The target is a Streptomyces polyketide cyclase: MIPVNDKPLSKRTPEEVYASHGAALMAEDLDALAANFAEDAVIITPAGVRHGKDGARQNFTQLFSDLPQAEWDMKTTLFGGEILFLEWSATSAENNATHGVDTFVIRDGLIQAQTVRYALTPKSR

The starting nanobody, numbered sequentially along its chain, is: QLQLVESGGGLVQAGGSMRLSCAASRNTWFMNEGWHRQAPGKQRELVAKIMVTHTEYADSVKGRFTISRDNTKNTVYLQMNSLKVEDTAVYYCAARWLDSDDPYWGQGTQVTVSS

Modelled complex:
Amino acid sequence: MIPVNDKPLSKRTPEEVYASHGAALMAEDLDALAANFAEDAVIITPAGVRHGKDGARQNFTQLFSDLPQAEWDMKTTLFGGEILFLEWSATSAENNATHGVDTFVIRDGLIQAQTVRYALTPKSR
Amino acid sequence: QLQLVESGGGLVQAGGSMRLSCAASRNTWFMNEGWHRQAPGKQRELVAKIMVTHTEYADSVKGRFTISRDNTKNTVYLQMNSLKVEDTAVYYCAARWLDSDDPYWGQGTQVTVSS
């Protein structure tokens, strides 16, 4: 197995950063999630703009409240240079998410910017 | 824990084709997943790997083998064409988180290419 983590963080490709982000997402590991964001990252949701690693922690804390232990369906994944475009949906015990759309800017092995929106639908009982 | 189960191995004549499957017990999309092989008396070697959309192949199989994924089935495939006697080995599926040195391995499936 070729080790993927032999290089400094700054040398990671956008795909490597995304894979690390996804691993942290599935683990619901806020510290691992924040580690992939730049100190001056910009994170935009319909609720507003947050910044940096603390902004990431705040957004993912909210995400995990909305979608605890989610099962993710990554419908579209497209890399264009530094830009990653995602379409996704998710299911969880509390809510489902539909029409998930993210754009990431990934440069120097870190997430420099993320926009994200999705529609929550309560799980029917 | 992630479980990986290989299938599709067996006996095939040189020049033939065979497809191996690696079924995972959960989603491996964000993992570095691939195939290794080990011939008798030889070290285990990487054959092909896939992570998200990126694929890599050993030089000895480029142009003959194709790795692919069906996320609806949590299954990764190795399509092996133009098989040679030298491709005879036990083929193992493996998956590893990018930041981990601790891979999950399948039990292996024997591929035997006869002349």

All structures and binding effects described here are computed predictions, not measurements.

## Variant 1

Would the binder lose grip with F to Y at position 30, N to W at position 32 and R to Y at position 96? Yes, its predicted grip loosens sharply.

In the parent sequence, F30 lies against target Y18, A19, G22, M26 and M74, N32 grazes target I2, and R96 hydrogen-bonds to the I2 backbone. The variant has no reliable pose. Burying a tyrosine hydroxyl in that largely nonpolar patch may be costly, though the three effects cannot be separated.

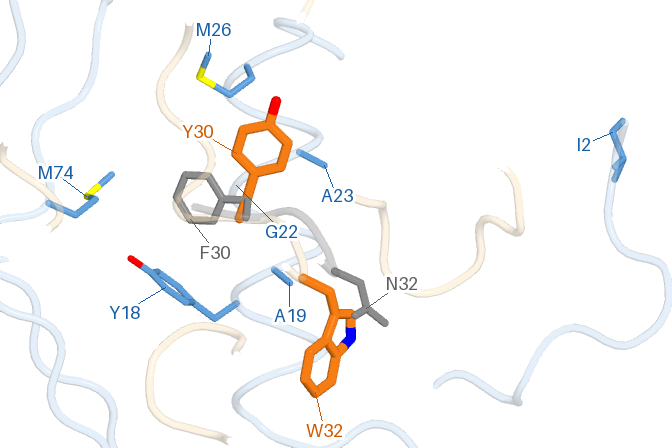
F to Y at position 30 and N to W at position 32 (old side chains gray, new orange), with target I2, Y18, M26 and M74 (blue). In every panel, a dashed line is a polar contact in that particular model; a bond that most other predictions lack is treated as absent in the text.

## Variant 2

Does D to G at position 99 strengthen, weaken or preserve binding? It weakens it greatly, by this estimate.

Binder D99 only brushes target N5, so its contacts do not explain why the variant cannot be placed confidently. Glycine may make the CDR3 loop too flexible to hold its shape.

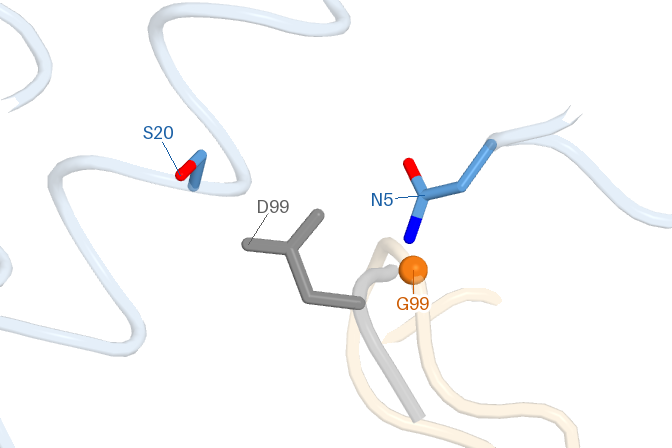
D to G at position 99, laid onto the parent pose near target N5 and S20.

## Variant 3

Does W to S at position 29 damage the interface? Yes, binding is predicted to suffer.

W29, in the binder's CDR1, rests on target M74 and T77, and with serine the pose becomes uncertain. In this parent sequence, the broad indole ring probably supplies packing that a small polar side chain cannot.

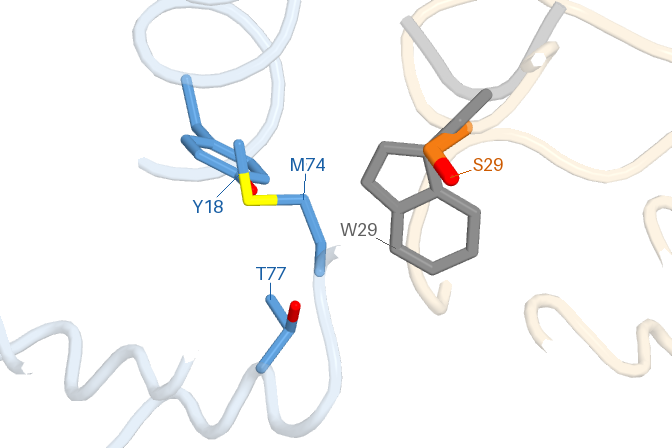
W to S at position 29, beside target Y18, M74 and T77.

## Variant 4

Which word fits binding after M to L at position 51, stronger or weaker? Stronger, as modelled, and this becomes the parent sequence.

In CDR2, methionine meets E16 and A19 on a target helix, and leucine adds E15. Being branched and less flexible, leucine may settle there more readily. Elsewhere, binder H54 gains contact with target E15 and binder R96 with target V4, while binder W97 leaves target M26.

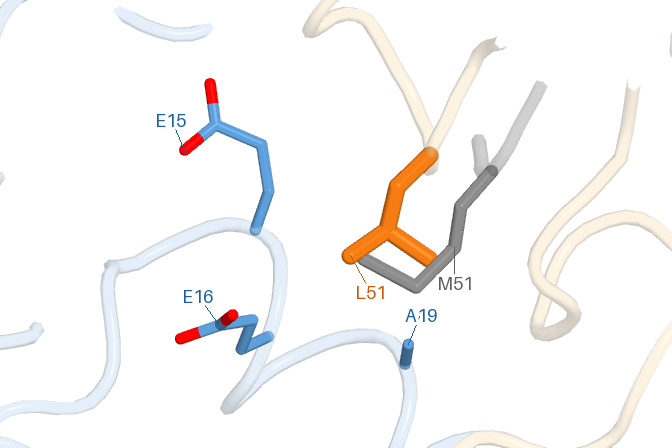
M to L at position 51, beside target E15, E16 and A19.

## Variant 5

Does H to S at position 54 make a stronger binder or a weaker one? Neither; it is predicted to bind about equally, and the parent sequence stays.

Both side chains touch target E15, suggesting that the histidine ring is dispensable. Binder N32 loses target I2 and framework H36 loses target M1, with little apparent cost.

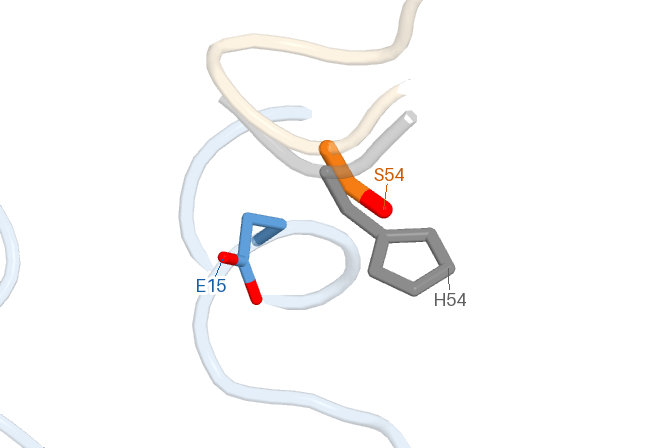
H to S at position 54, beside target E15.

## Variant 6

Is binding enhanced by E to V at position 33? No, computed binding is essentially unaltered, and the substitution is not kept.

Binder E33 skims target I2, while valine finds no lasting partner, as suits a peripheral position. Binder W29 loses target Y18, and both the packing of binder N32 and the hydrogen bond of binder R96 with target I2 disappear.

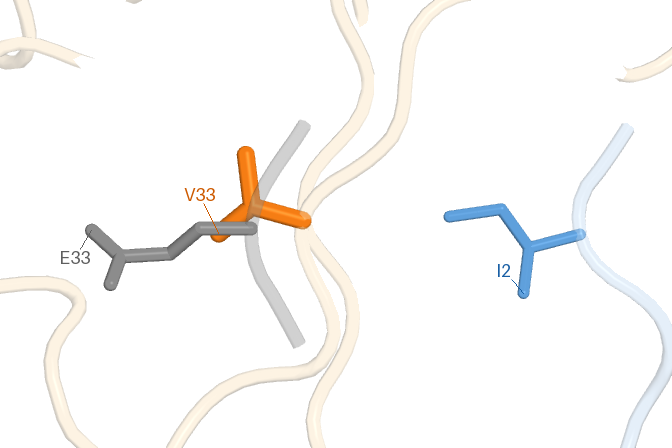
E to V at position 33, beside target I2.

## Variant 7

Would N to M at position 27, W to Q at position 29 and E to F at position 33 loosen the binder's grip? Yes, the expected loss is large.

Binder N27 hydrogen-bonds to the backbone of target W72, W29 now covers target Y18, G22 and M74, and E33 is marginal. No dependable pose emerges afterward. Methionine cannot reproduce the amide's hydrogen bonding and glutamine offers less nonpolar surface, so either could contribute.

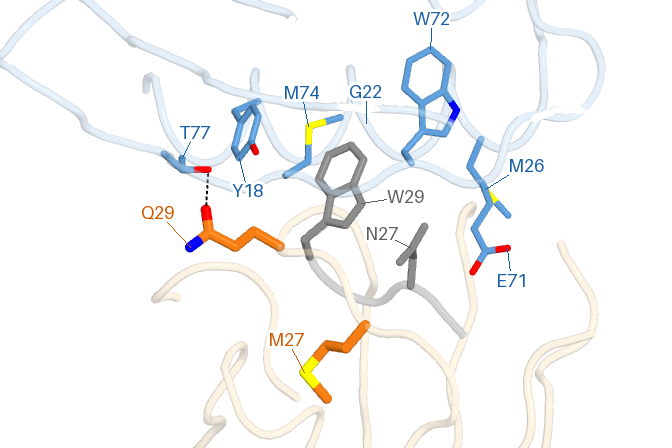
W to Q at position 29 and N to M at position 27, near target Y18, G22, W72 and M74.

## Variant 8

What is your best estimate for N to S at position 27, L to E at position 51 and S to D at position 100? Together they weaken predicted binding severely, leaving no credible pose.

Glutamate replaces a leucine lying against target E15, E16 and A19, so charge repulsion is a plausible cause. Serine at 27 may also fall short of the target W72 backbone, while binder S100 has only a glancing contact with target V4 to lose.

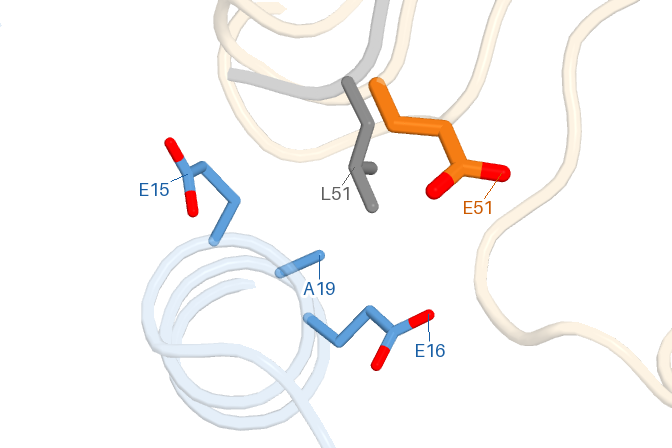
L to E at position 51, beside target E15, E16 and A19.

## Variant 9

Do T to I at position 28, W to S at position 29 and H to S at position 54 harm the interface? No, they are predicted to benefit binding, and all three enter the parent sequence.

Neither residue at 28 touches the target steadily. S29 keeps target M74 but gives up Y18 and G22, and S54 stays against target E15. Binder T53 gains a hydrogen bond to E15 and W97 regains target M26, while binder F30, N32 and H36 lose contacts with target A19, I2 and M1, respectively.

Serine at 29 is unfavorable alone in variant 3, so its effect seems to depend on the surrounding sequence. No single substitution can take the credit.

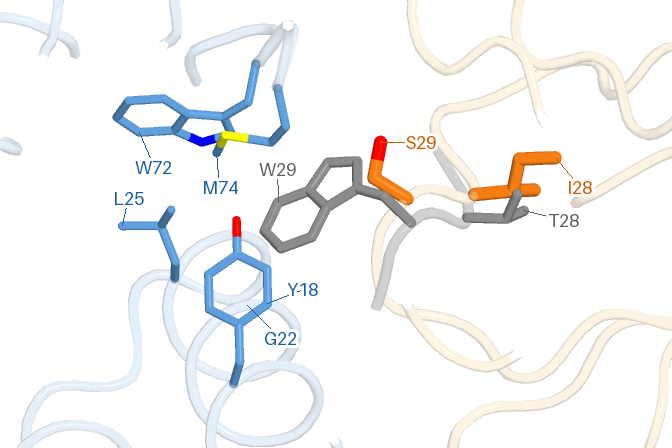
W to S at position 29 and T to I at position 28, near target Y18, G22, W72 and M74.

## Variant 10

Is binding stronger or weaker with L to V at position 51? Much weaker, according to the prediction.

Binder L51 now leans on target E16, and the valine variant has no settled placement. Valine is also hydrophobic, but it is shorter and branches next to the backbone, so it may fail to reach the helix.

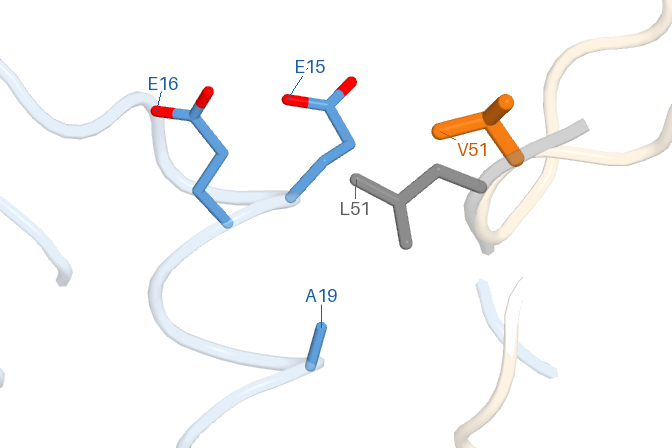
L to V at position 51, beside target E15, E16 and A19.

## Variant 11

Do L to F at position 51, D to G at position 99 and D to R at position 101 give a stronger binder or a weaker one? A far weaker one, as computed, with an unresolved pose.

Beforehand, L51 touches target E16, D99 hydrogen-bonds to target N5, and binder D101 has no regular partner. The glycine is the leading suspect, since it is damaging alone in variant 2.

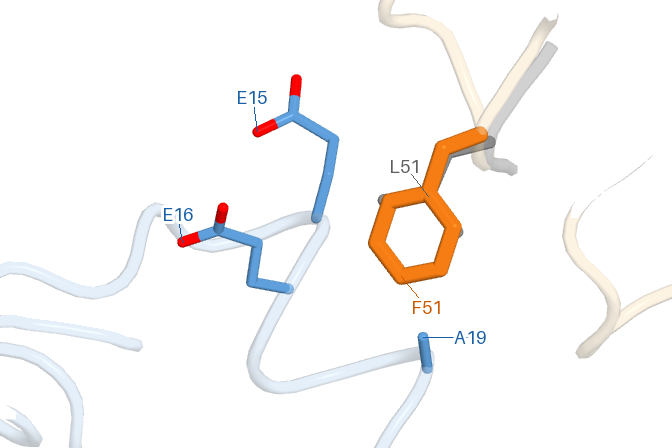
L to F at position 51, beside target E15, E16 and A19.

## Variant 12

Is binding enhanced by S to G at position 29, V to A at position 52 and D to S at position 101? No, modelled binding is greatly diminished.

Binder S29 touches target M74, V52 nestles among target E15, Y18 and F79, and binder D101 makes no stable contact. The variant cannot be positioned reliably. Alanine may underfill the valine's space, and glycine may loosen CDR1.

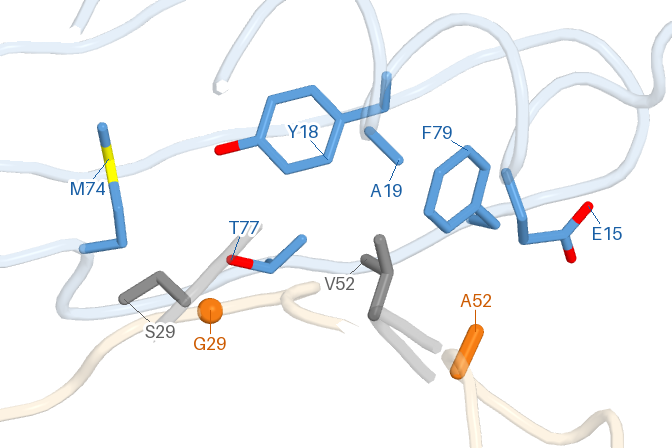
V to A at position 52 and S to G at position 29, near target E15, Y18, M74 and F79.

## Variant 13

Would the binder lose its hold with T to D at position 53, D to G at position 99 and D to Y at position 102? Yes, its predicted hold slackens drastically.

Binder T53 and D99 hydrogen-bond to target E15 and N5, respectively, while binder D102 has no consistent contact. No clear pose remains. Aspartate beside a target glutamate could be repelled, but the glycine alone might account for the loss.

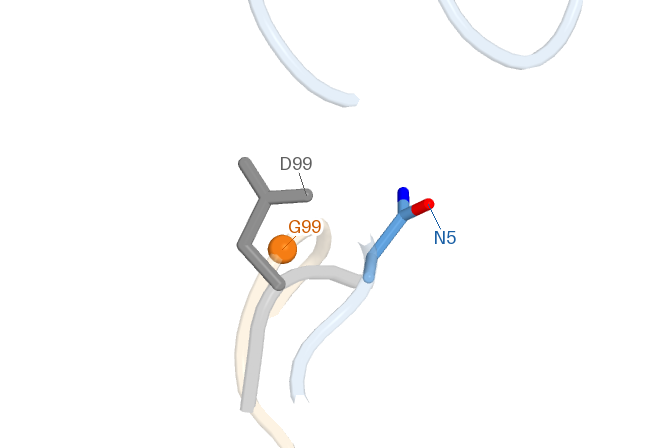
D to G at position 99, laid onto the parent pose near target N5.

## Variant 14

Do N to Y at position 27, F to S at position 30 and L to Y at position 98 strengthen, weaken or preserve binding? They weaken it greatly, by this estimate.

Binder N27 engages target M26 and the W72 backbone, F30 covers target Y18, G22, M26 and M74, and L98 meets target E16. The new contacts cannot be assigned with confidence, but serine would probably leave the phenylalanine's nonpolar patch unfilled.

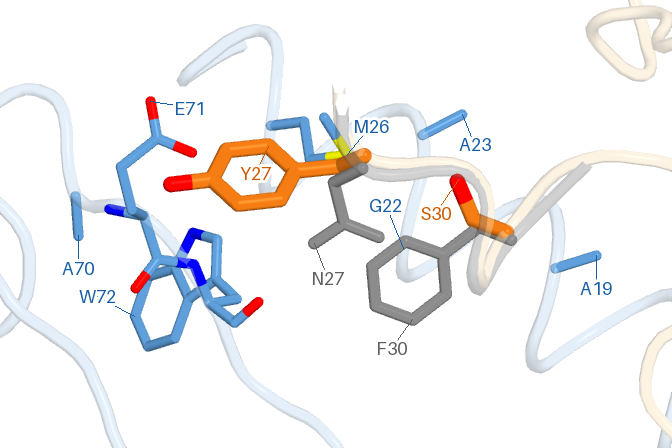
F to S at position 30 and N to Y at position 27, laid onto the parent pose near target G22, M26 and W72.

## Variant 15

Can you tell whether L to F at position 51, L to I at position 98 and D to Y at position 102 damage the interface? They are expected to benefit binding, and all three join the parent sequence.

Binder F51 spans target E15, E16 and A19, where leucine reaches only E16. I98 keeps target E16, adds A19 and forms a backbone-to-backbone hydrogen bond with target N5. Position 102 still lacks a steady contact. Binder F30 recovers target A19, while the T53 backbone and S54 gain hydrogen bonds to target E15, the latter in place of packing.

Fuller coverage of the helix may explain the gain, though no substitution is isolated. Phenylalanine at 51 also appears in variant 11, so a poor combination need not condemn each member.

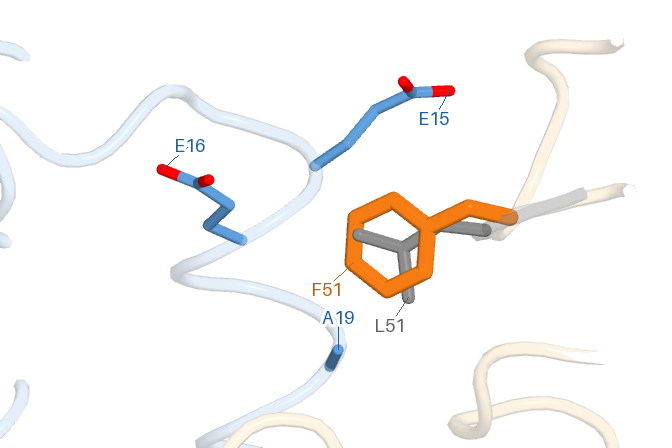
L to F at position 51, beside target E15, E16 and A19.

## Variant 16

Which word suits binding with K to V at position 49, R to I at position 96 and D to F at position 99, stronger or weaker? Weaker, by a wide predicted margin.

Binder K49 grazes target P3, and D99 grazes target V4 and N5. R96 lies along target I2 and P3 and hydrogen-bonds to the I2 backbone. The variant has no trustworthy pose, perhaps because wholly nonpolar replacements suit this exposed stretch of backbone poorly.

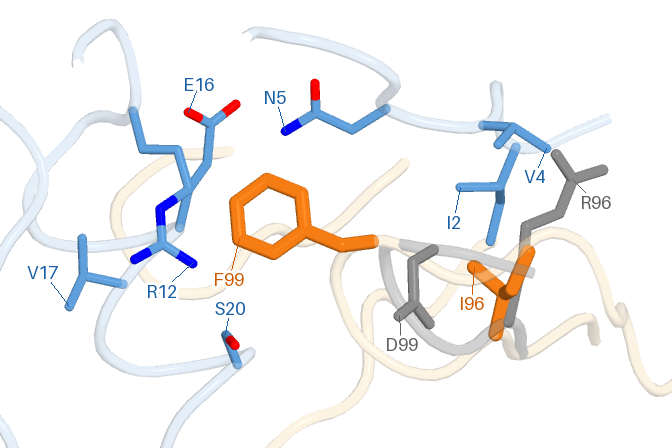
D to F at position 99 and R to I at position 96, laid onto the parent pose near target I2, V4 and N5.

## Variant 17

Which better describes R to Q at position 96, a stronger binder or a weaker one? Neither; modelled binding is about equal, and the parent sequence keeps arginine.

Glutamine retains the packing and hydrogen bond with target I2, losing only target P3. The positive charge therefore seems unnecessary.

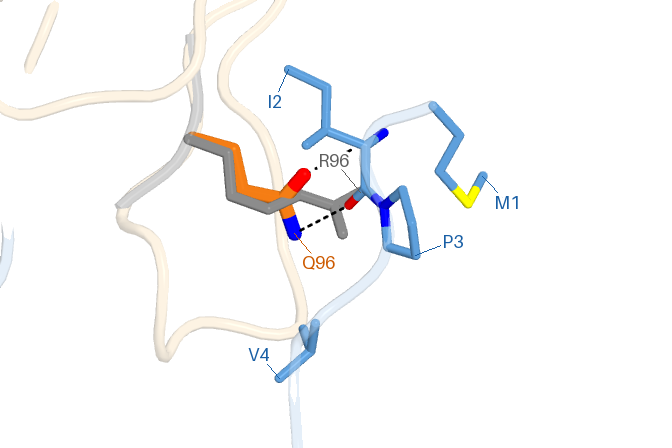
R to Q at position 96, beside target M1, I2, P3 and V4.

## Variant 18

Is binding enhanced by R to L at position 26, F to H at position 30 and V to P at position 52? No, it falls steeply in the prediction.

Binder R26 hardly meets target M26, but F30 fills the patch around target Y18 and M74, and V52 contacts target E15, Y18 and F79. The new pose is uncertain. Histidine may be too polar for its site, and proline could distort CDR2.

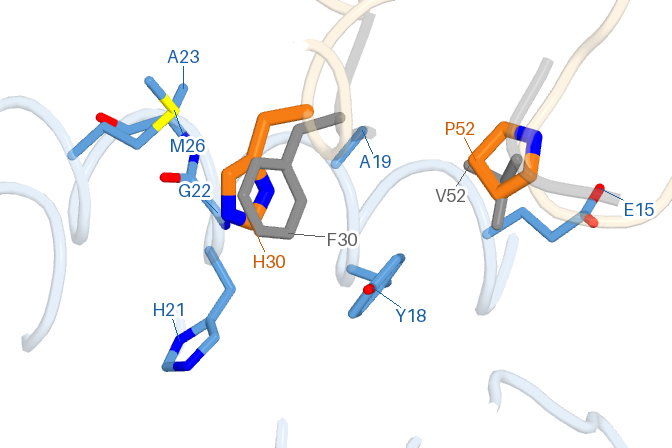
F to H at position 30 and V to P at position 52, laid onto the parent pose near target E15, Y18, G22 and M26.

## Variant 19

Would F to T at position 30, E to L at position 33 and D to N at position 99 cost the binder its grip? Yes, its computed grip becomes far looser, with no convincing pose.

Binder E33 has no persistent contact and D99 only skims target V4 and N5. Losing the F30 ring from the target helix is the likeliest cause, although position 99 is sensitive too.

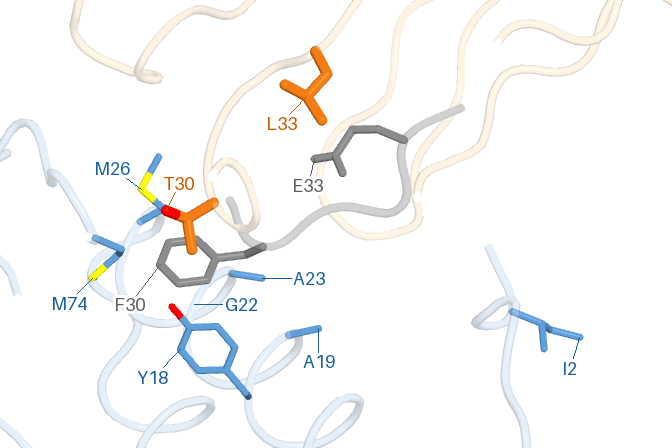
F to T at position 30 and E to L at position 33, near target I2, Y18, M26 and M74.

## What the predictions favor

Variant 15 ranks highest, with far better predicted binding than the start and a moderately confident interface: QLQLVESGGGLVQAGGSMRLSCAASRNISFMNEGWHRQAPGKQRELVAKIFVTSTEYADSVKGRFTISRDNTKNTVYLQMNSLKVEDTAVYYCAARWIDSDYPYWGQGTQVTVSS

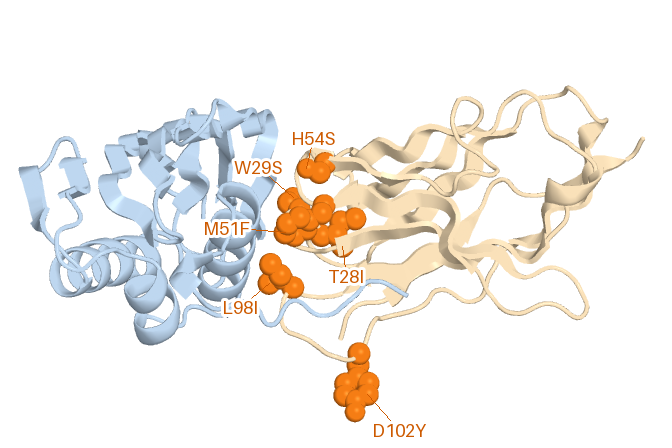
The final complex, with the target pale blue, the binder pale orange and side chains that differ from the start as orange spheres.

The predictions favor hydrophobic coverage of the target's helical face from E15 to M26. On the binder, that means phenylalanine at 30, leucine or phenylalanine at 51, valine at 52, tryptophan at 97 and isoleucine at 98. Around this core they favor hydrogen bonds, from N27 to the target W72 backbone, from T53 and S54 to target E15, and from arginine or glutamine at 96 to the target I2 backbone. Position 33 tolerates valine, while serine at 29 depends on context.

The clearest substitutions to avoid are valine at 51 and glycine at 99, each unfavorable alone. More polar residues at 30, and acidic ones at 51 or 53 facing the target's glutamates, also look unfavorable, although that evidence comes only from combined substitutions.